# Mutating a minibinder against a SigE family sigma factor

Target, a SigE family RNA polymerase sigma factor from Streptomycetaceae: MTGTSEGGEADGTALARLLAARGSALKGYAYLLCGDAALAEDLVQEALVRALGSRRARSVEHLESYVRKVILNLVMDGTRRRTRWLRIRPLFVMPTEPTEDEGSTSAVRLTVRDALLGLSPRQRACVVLRYYEDRSVAGIAEELGCGEGTVKRHLHDARRTLADMLRELDTTAEKVGHGV

Starting binder, 68 residues: MSSISSSDKKRIEKKIKKLAKKLSKLIKSKSSKELSDEEEDYVIAIIILAGFLGNDKIFREGLKILKA

Co-folded model of the target and the binder:
Amino acid sequence: MTGTSEGGEADGTALARLLAARGSALKGYAYLLCGDAALAEDLVQEALVRALGSRRARSVEHLESYVRKVILNLVMDGTRRRTRWLRIRPLFVMPTEPTEDEGSTSAVRLTVRDALLGLSPRQRACVVLRYYEDRSVAGIAEELGCGEGTVKRHLHDARRTLADMLRELDTTAEKVGHGV
Amino acid sequence: MSSISSSDKKRIEKKIKKLAKKLSKLIKSKSSKELSDEEEDYVIAIIILAGFLGNDKIFREGLKILKA
């Protein structure tokens, strides 16, 4: 009698391997998509649970790709609600805490986070996968389940949007335009 | 994001250097002052990656090029 237990336990081991090798990257991806470190950790955890409980991936590459797709979908559902709240929040929030007074290093990270949050979730995913994960357009298209032309359009539109936002930043001291 | 691993930080810094070299070559070889779409893509990538690392100097230098 030769039992076979090949299929059922590979998922748990594959997920542990994925987490050890790529956990930091998955958290970074989620954070750049949603802008909140605690939420990012929850998103990764939820995506891993869904990978384990719904359908088994046969390879590590398929497993990571599936996890990233789940993270994106979860962000898209929450982003509809968060986008509405973010727009209202700047109008209603009295105390801003941009003067957490920490080095300009902190401010620069928050600036980039806010710029990325100005993109649509799909545009943001394309930018993060392209620049932070160093994925090719073809690889991004495969991961997101869309055409390469769609990825190129998202990257093009995202670049224009990011350029506009970044050009509007007031990073210089106020201009002193005294007449005499 | 609480911290970036030492190896991830080095990988991102290396990528910034490669992008900056490509951008410098493109700017030096042209007579026009305006950024092409390709040059703008490199500048935006540098700004985003520098911001992710919290590197204020490179971030500001990238903004300067973008706004020029």

The binder begins with its first helix near target Y132 and D134. Its second and third helices cover a hydrophobic surface that includes target V108, V112, L162 and L166, bordered by R159 and R167. The structures and binding effects described here may be plausible, but all are computed and none is measured. Every mutation is made in the binder, starting from the running best.

## Trial 1: D41E and I48N

As long as D41E and I48N are included, the binder is predicted to fall far below the starting design. No reliable complex emerges. Originally, D41 hydrogen-bonds to target Y131 and forms a salt bridge with R159, while I48 rests on target V112 and L162. A polar asparagine probably suits that hydrophobic patch poorly, though the longer acid may also contribute.

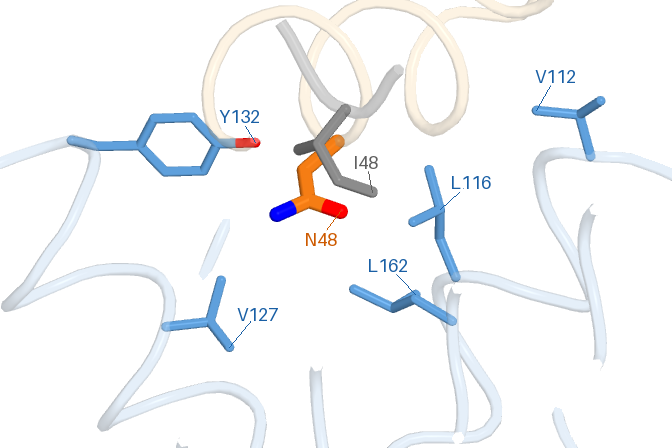
I48N near target V112, L116 and L162, with the old side chain gray, the new one orange and target residues blue. Only one of the repeated predictions is pictured each time, with dashes for its possible hydrogen bonds; some don't hold up in repeat predictions, and the text doesn't count them.

## Trial 2: I12V and S29K

The binder bearing I12V and S29K is predicted to outperform the running best. In helix 1, V12 touches target Y132 just as isoleucine does, and position 29 has no lasting contact in either form. Binder R11 moves near the like-charged target R22. These contacts do not explain the gain. Both mutations carry forward.

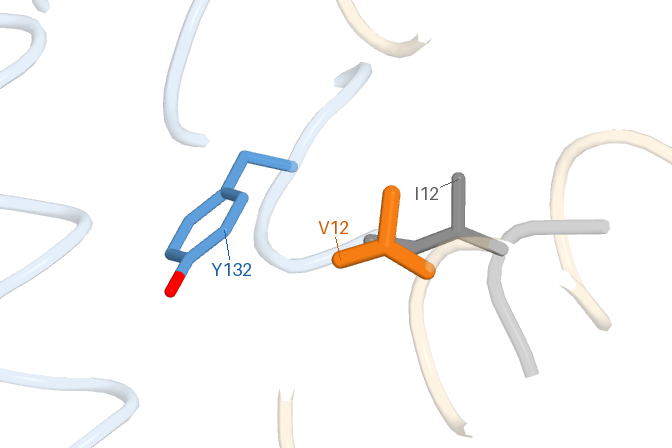
I12V beside target Y132.

## Trial 3: D37Y and K67L

The computed annotation for D37Y with K67L is affinity-reducing. Binder Y37 still lies against target R159 but cannot keep the salt bridge. L67 stays on target R167 without lysine's hydrogen bond to the L169 backbone. Binder I48 also leaves target V112 and L116. Retained packing apparently does not make up for these losses.

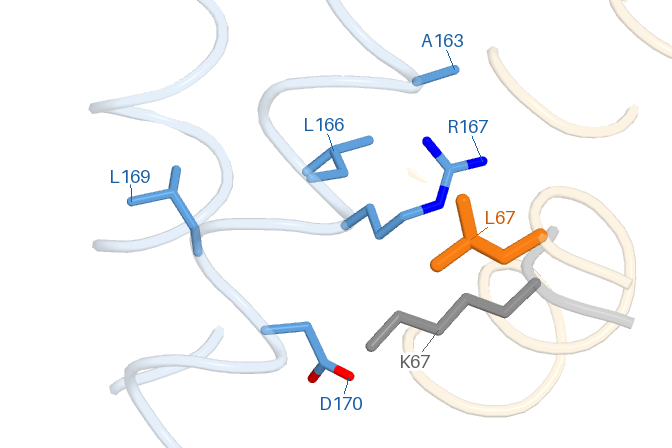
K67L near target R167 and L169.

## Trial 4: D41L and L66W

Put simply, D41L with L66W makes the modelled binder stick much less tightly. Its placement is uncertain. Leucine removes the charge that pairs with target R159. In helix 3, L66 normally nestles against target A163, L166 and R167, where tryptophan may be too bulky.

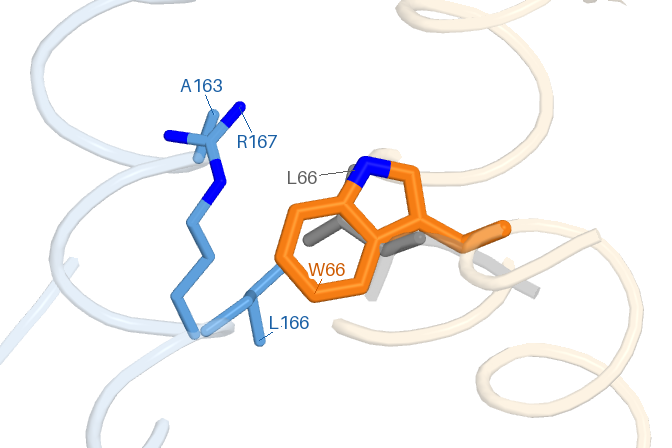
L66W near target A163, L166 and R167.

## Trial 5: M1F and G51A

Basically, M1F with G51A pushes predicted binding sharply downward. At the binder's N-terminus, F1 keeps the contact with target Y31 and adds A37. In helix 2, G51 only grazes target V108, R109 and V112, whereas alanine presses on V112. Binder S5 loses its hydrogen bond to target S24. Even a methyl group at 51 may disturb a close fit, though its effect is not isolated.

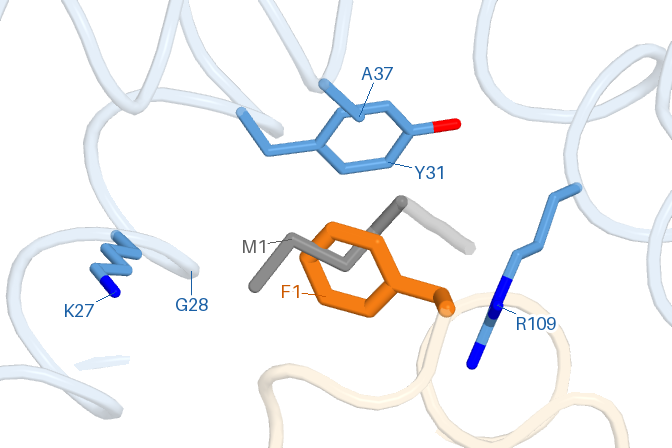
M1F near target Y31 and A37.

## Trial 6: D37L and I48L

As a variant of the running best, D37L with I48L is a weaker predicted binder. L37 loses touch with target R159, and L48 trades target V112 and L116 for Y132. Binder D8 and V12 both lose their contacts with that tyrosine. The shift suggests that side-chain shape matters at 48, although the missing salt bridge could also account for the decline.

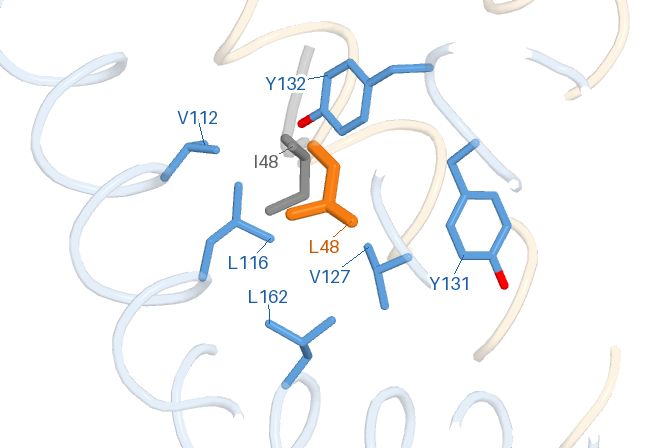
I48L among target V112, L116 and Y132.

## Trial 7: L49V and A50V

With L49V and A50V included, the binder is expected to trail the running best by a wide margin. No dependable binding mode appears. Before mutation, L49 sits on target Y132 and A50 has no persistent target contact. Valine has less reach than leucine, and two adjacent beta-branched residues may destabilize helix 2.

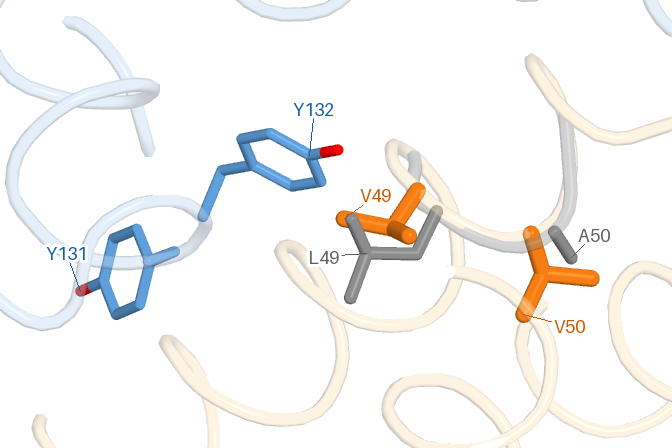
L49V and A50V near target Y131 and Y132.

## Trial 8: I44W and A45F

The binder bearing I44W and A45F greatly underperforms the running best in the prediction. New contacts cannot be assigned with confidence. I44 normally fits against target Y131, L162 and A163, with A45 also on Y131. Two large rings probably overfill this part of the interface.

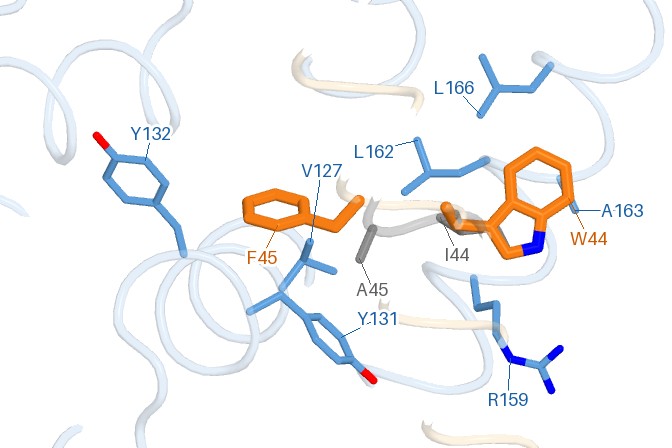
I44W and A45F near target Y131, L162 and A163.

## Trial 9: D8M and D41W

The predicted annotation for D8M with D41W is strongly affinity-reducing. In helix 1, M8 touches target K27 in place of aspartate's hydrogen bond to Y132. W41 spreads over target V127, Y131, L155, A158 and R159 but gives up the salt bridge. Binder R11, L49 and F52 also lose Y132, so the extra packing seems to come at the expense of the wider fit.

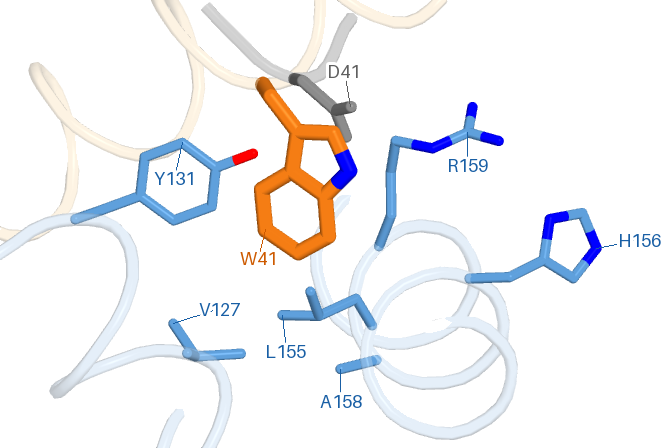
D41W among target V127, Y131, L155 and R159.

## Trial 10: L53G and L66E

Put simply, L53G with L66E is expected to loosen the binder's hold considerably. The complex has no well-defined arrangement. L53 originally hydrogen-bonds to target R109 through the backbone, which glycine could do too, but its flexibility may unsettle the end of helix 2. Glutamate at 66 replaces a hydrophobic partner of target A163 and L166 with a charge.

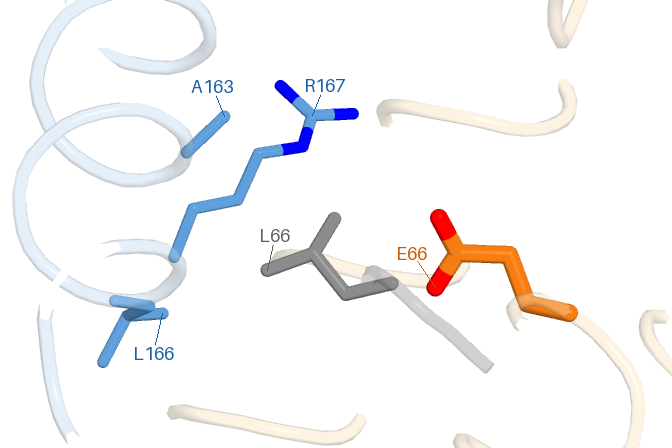
L66E laid onto the earlier design's pose, near target A163, L166 and R167.

## Trial 11: D41E and L66K

Basically, D41E with L66K drives computed binding far downward. The binder finds no convincing position. Glutamate keeps the charge that D41 offers target R159 but changes its reach. Lysine would bring a positive charge beside target R167 and remove leucine's branched packing surface. Either change could be responsible.

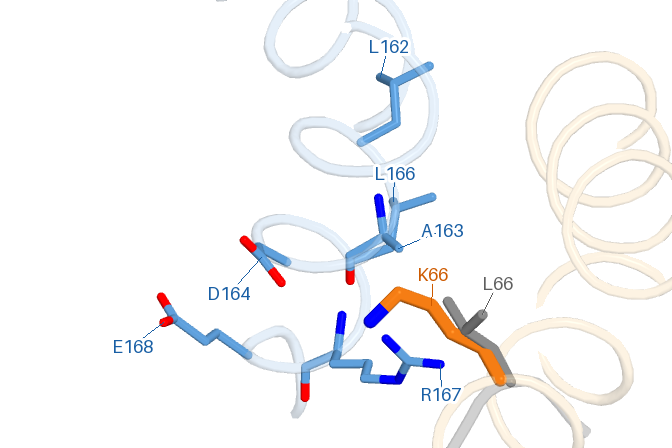
L66K laid onto the earlier design's pose, near target A163, L166 and R167.

## Trial 12: I44M and L66E

As a variant of the running best, I44M with L66E is predicted to be a much weaker binder. Its docking is unresolved. Methionine would offer target Y131, L162 and A163 a more flexible hydrophobic chain than I44. Since L66E also appears in the large drop of trial 10, methionine cannot be judged separately.

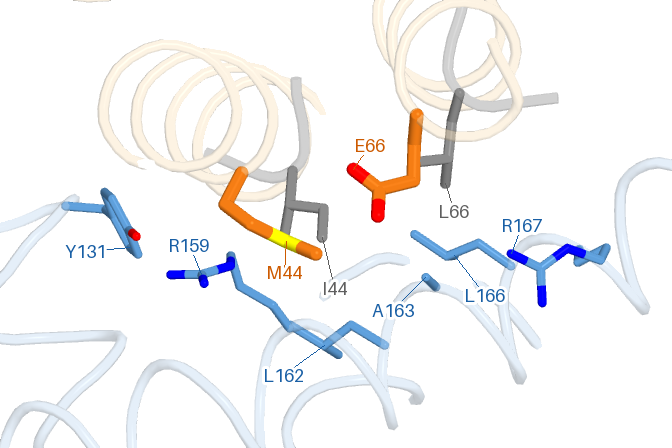
I44M and L66E near target Y131, L162, A163 and L166.

## Trial 13: D37E and L66E

As long as D37E and L66E are present, the binder is expected to lag far behind the running best. E37 preserves both the packing and the salt bridge with target R159. E66 merely brushes target A163, losing leucine's contacts with L166 and R167, and binder E40 loses its salt bridge to R167. This points toward position 66, where every replacement tried accompanies a large decline.

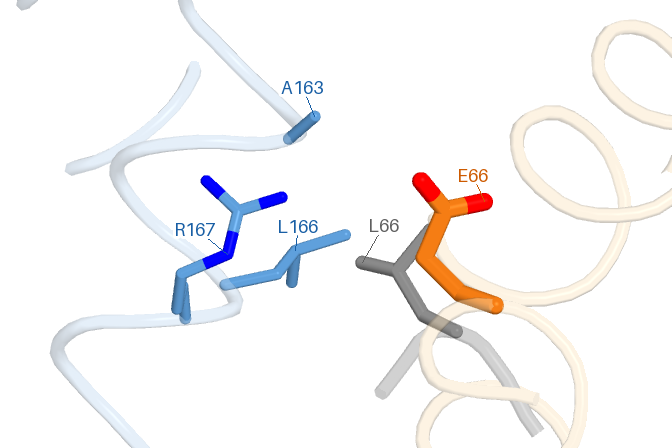
L66E beside target A163, L166 and R167.

## Trial 14: D41E and G51I

The binder bearing D41E and G51I is modelled to perform far below the running best. E41 touches target Y131 and R159, but its salt bridge switches from R159 to R130. Binder D37 loses R159 as well. I51 meets target V112 and L116 where glycine hardly makes contact, and may wedge the binder out of its former position.

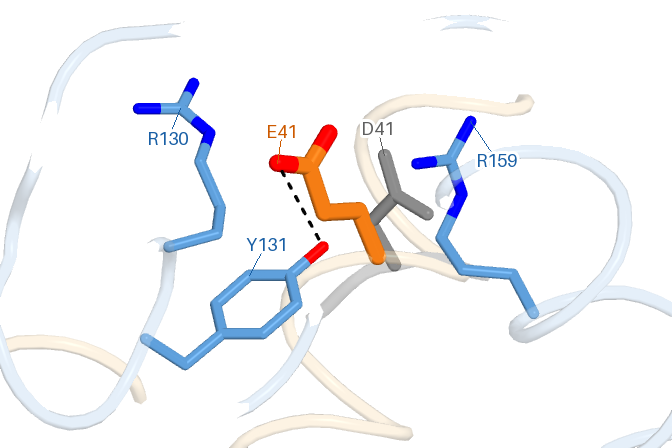
D41E among target R130, Y131 and R159.

## Trial 15: S2L and D56V

The computed annotation for S2L with D56V is affinity-enhancing. In the N-terminal loop, S2 only skims target R109, whereas L2 settles on target K27, Y31 and A37. In helix 3, V56 keeps the contact with target V108 and adds S104, while removing a charge from beside a nonpolar side chain. Either hydrophobic addition could explain the gain, which comes despite binder L66 losing target A163. Both mutations join the running best.

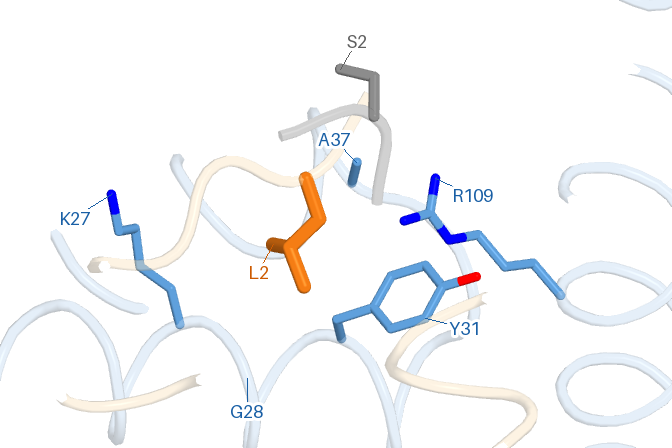
S2L near target K27, Y31 and A37.

## Trial 16: K18R and I44V

Put simply, K18R with I44V leaves the binder predicted to stick about as tightly as before. R18 forms a salt bridge with target D134, where lysine has no regular partner. V44 keeps target L162 and A163 and exchanges R159 for Y131. The smaller branched residue appears tolerated, though the two effects could offset each other. Neither is kept.

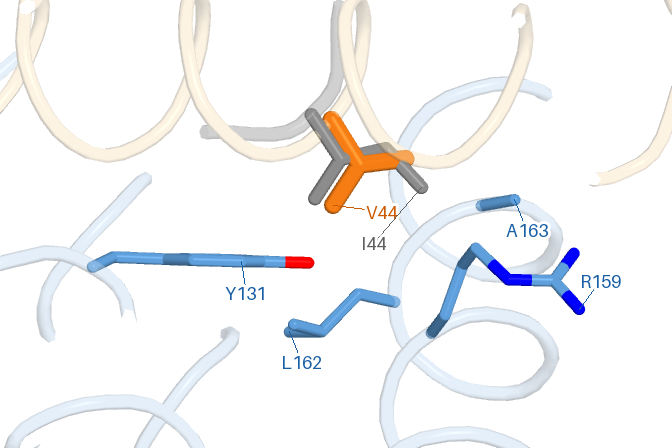
I44V near target Y131, L162 and A163.

## Trial 17: K18R and R60F

Basically, K18R with R60F moves predicted binding very little. This time R18 has no stable partner, so its salt bridge looks unreliable. In helix 3, R60 just reaches target S104 and F60 just reaches V108. Both positions seem peripheral, and the running best is unchanged.

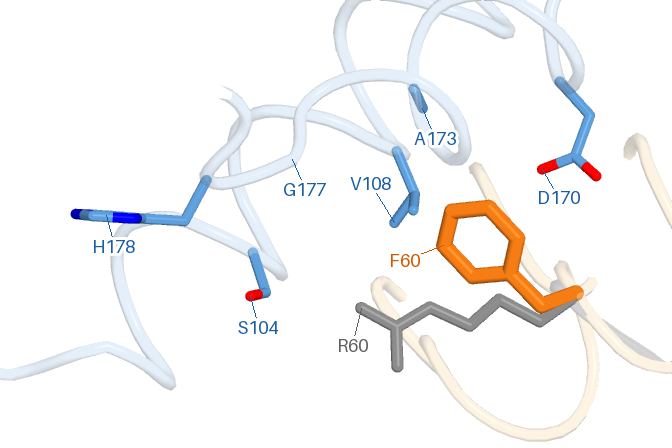
R60F near target S104 and V108.

## Trial 18: D8N and G51L

As a variant of the running best, D8N with G51L is a far weaker binder in the prediction. D8 hydrogen-bonds to target S24 and Y132, while N8 keeps only a faint contact with Y132. L51 pushes against target V112, and binder D37 loses its packing on target R159. Crowding at 51 would fit the alanine and isoleucine results too, but the lost hydrogen bonds may share the cost.

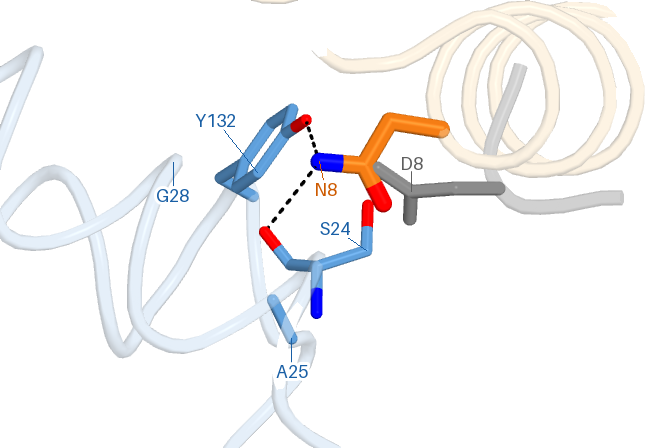
D8N near target S24, A25 and Y132.

## What this target wants from a binder

The best design comes from trial 15 and carries S2L, I12V, S29K and D56V. It is predicted to bind far better than the starting design, with a confidently modelled interface.

Final binder: MLSISSSDKKRVEKKIKKLAKKLSKLIKKKSSKELSDEEEDYVIAIIILAGFLGNVKIFREGLKILKA

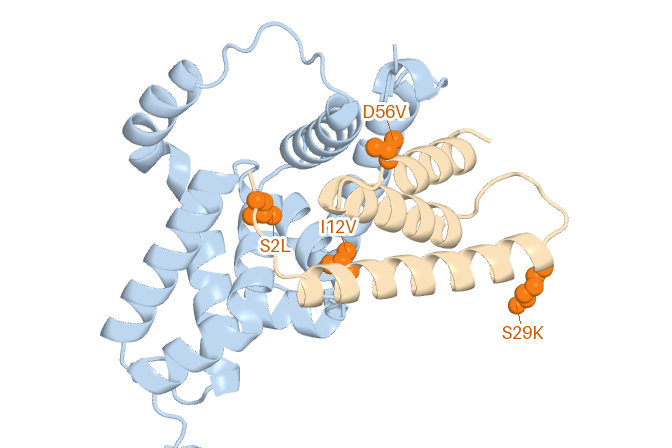
The final complex, with the target pale blue, the binder pale orange and side chains that differ from the start as orange spheres.

Because the mutations come in pairs, preferences at single positions are inferences. The predictions favor a closely fitted hydrophobic core: a branched aliphatic residue at binder 44 against target L162 and A163, isoleucine at 48 against V112 and L116, and leucine at 66 against L166 and R167. Binder A45, L49 and F52 cover target Y131 and Y132, and F59 covers V108 and V112. At the edges, the favored design adds hydrophobic contacts through L2 and V56.

Around that core, the predictions favor acids at binder 37, 40 and 41 facing target R159 and R167, with aspartate preferred at 41. They also favor keeping binder D8 for hydrogen bonds to target S24 and Y132, and K67 for the L169 backbone. They disfavor any larger residue tried in place of G51, large rings at 44 and 45, charge or bulk at 66, and trading polar anchors for extra packing.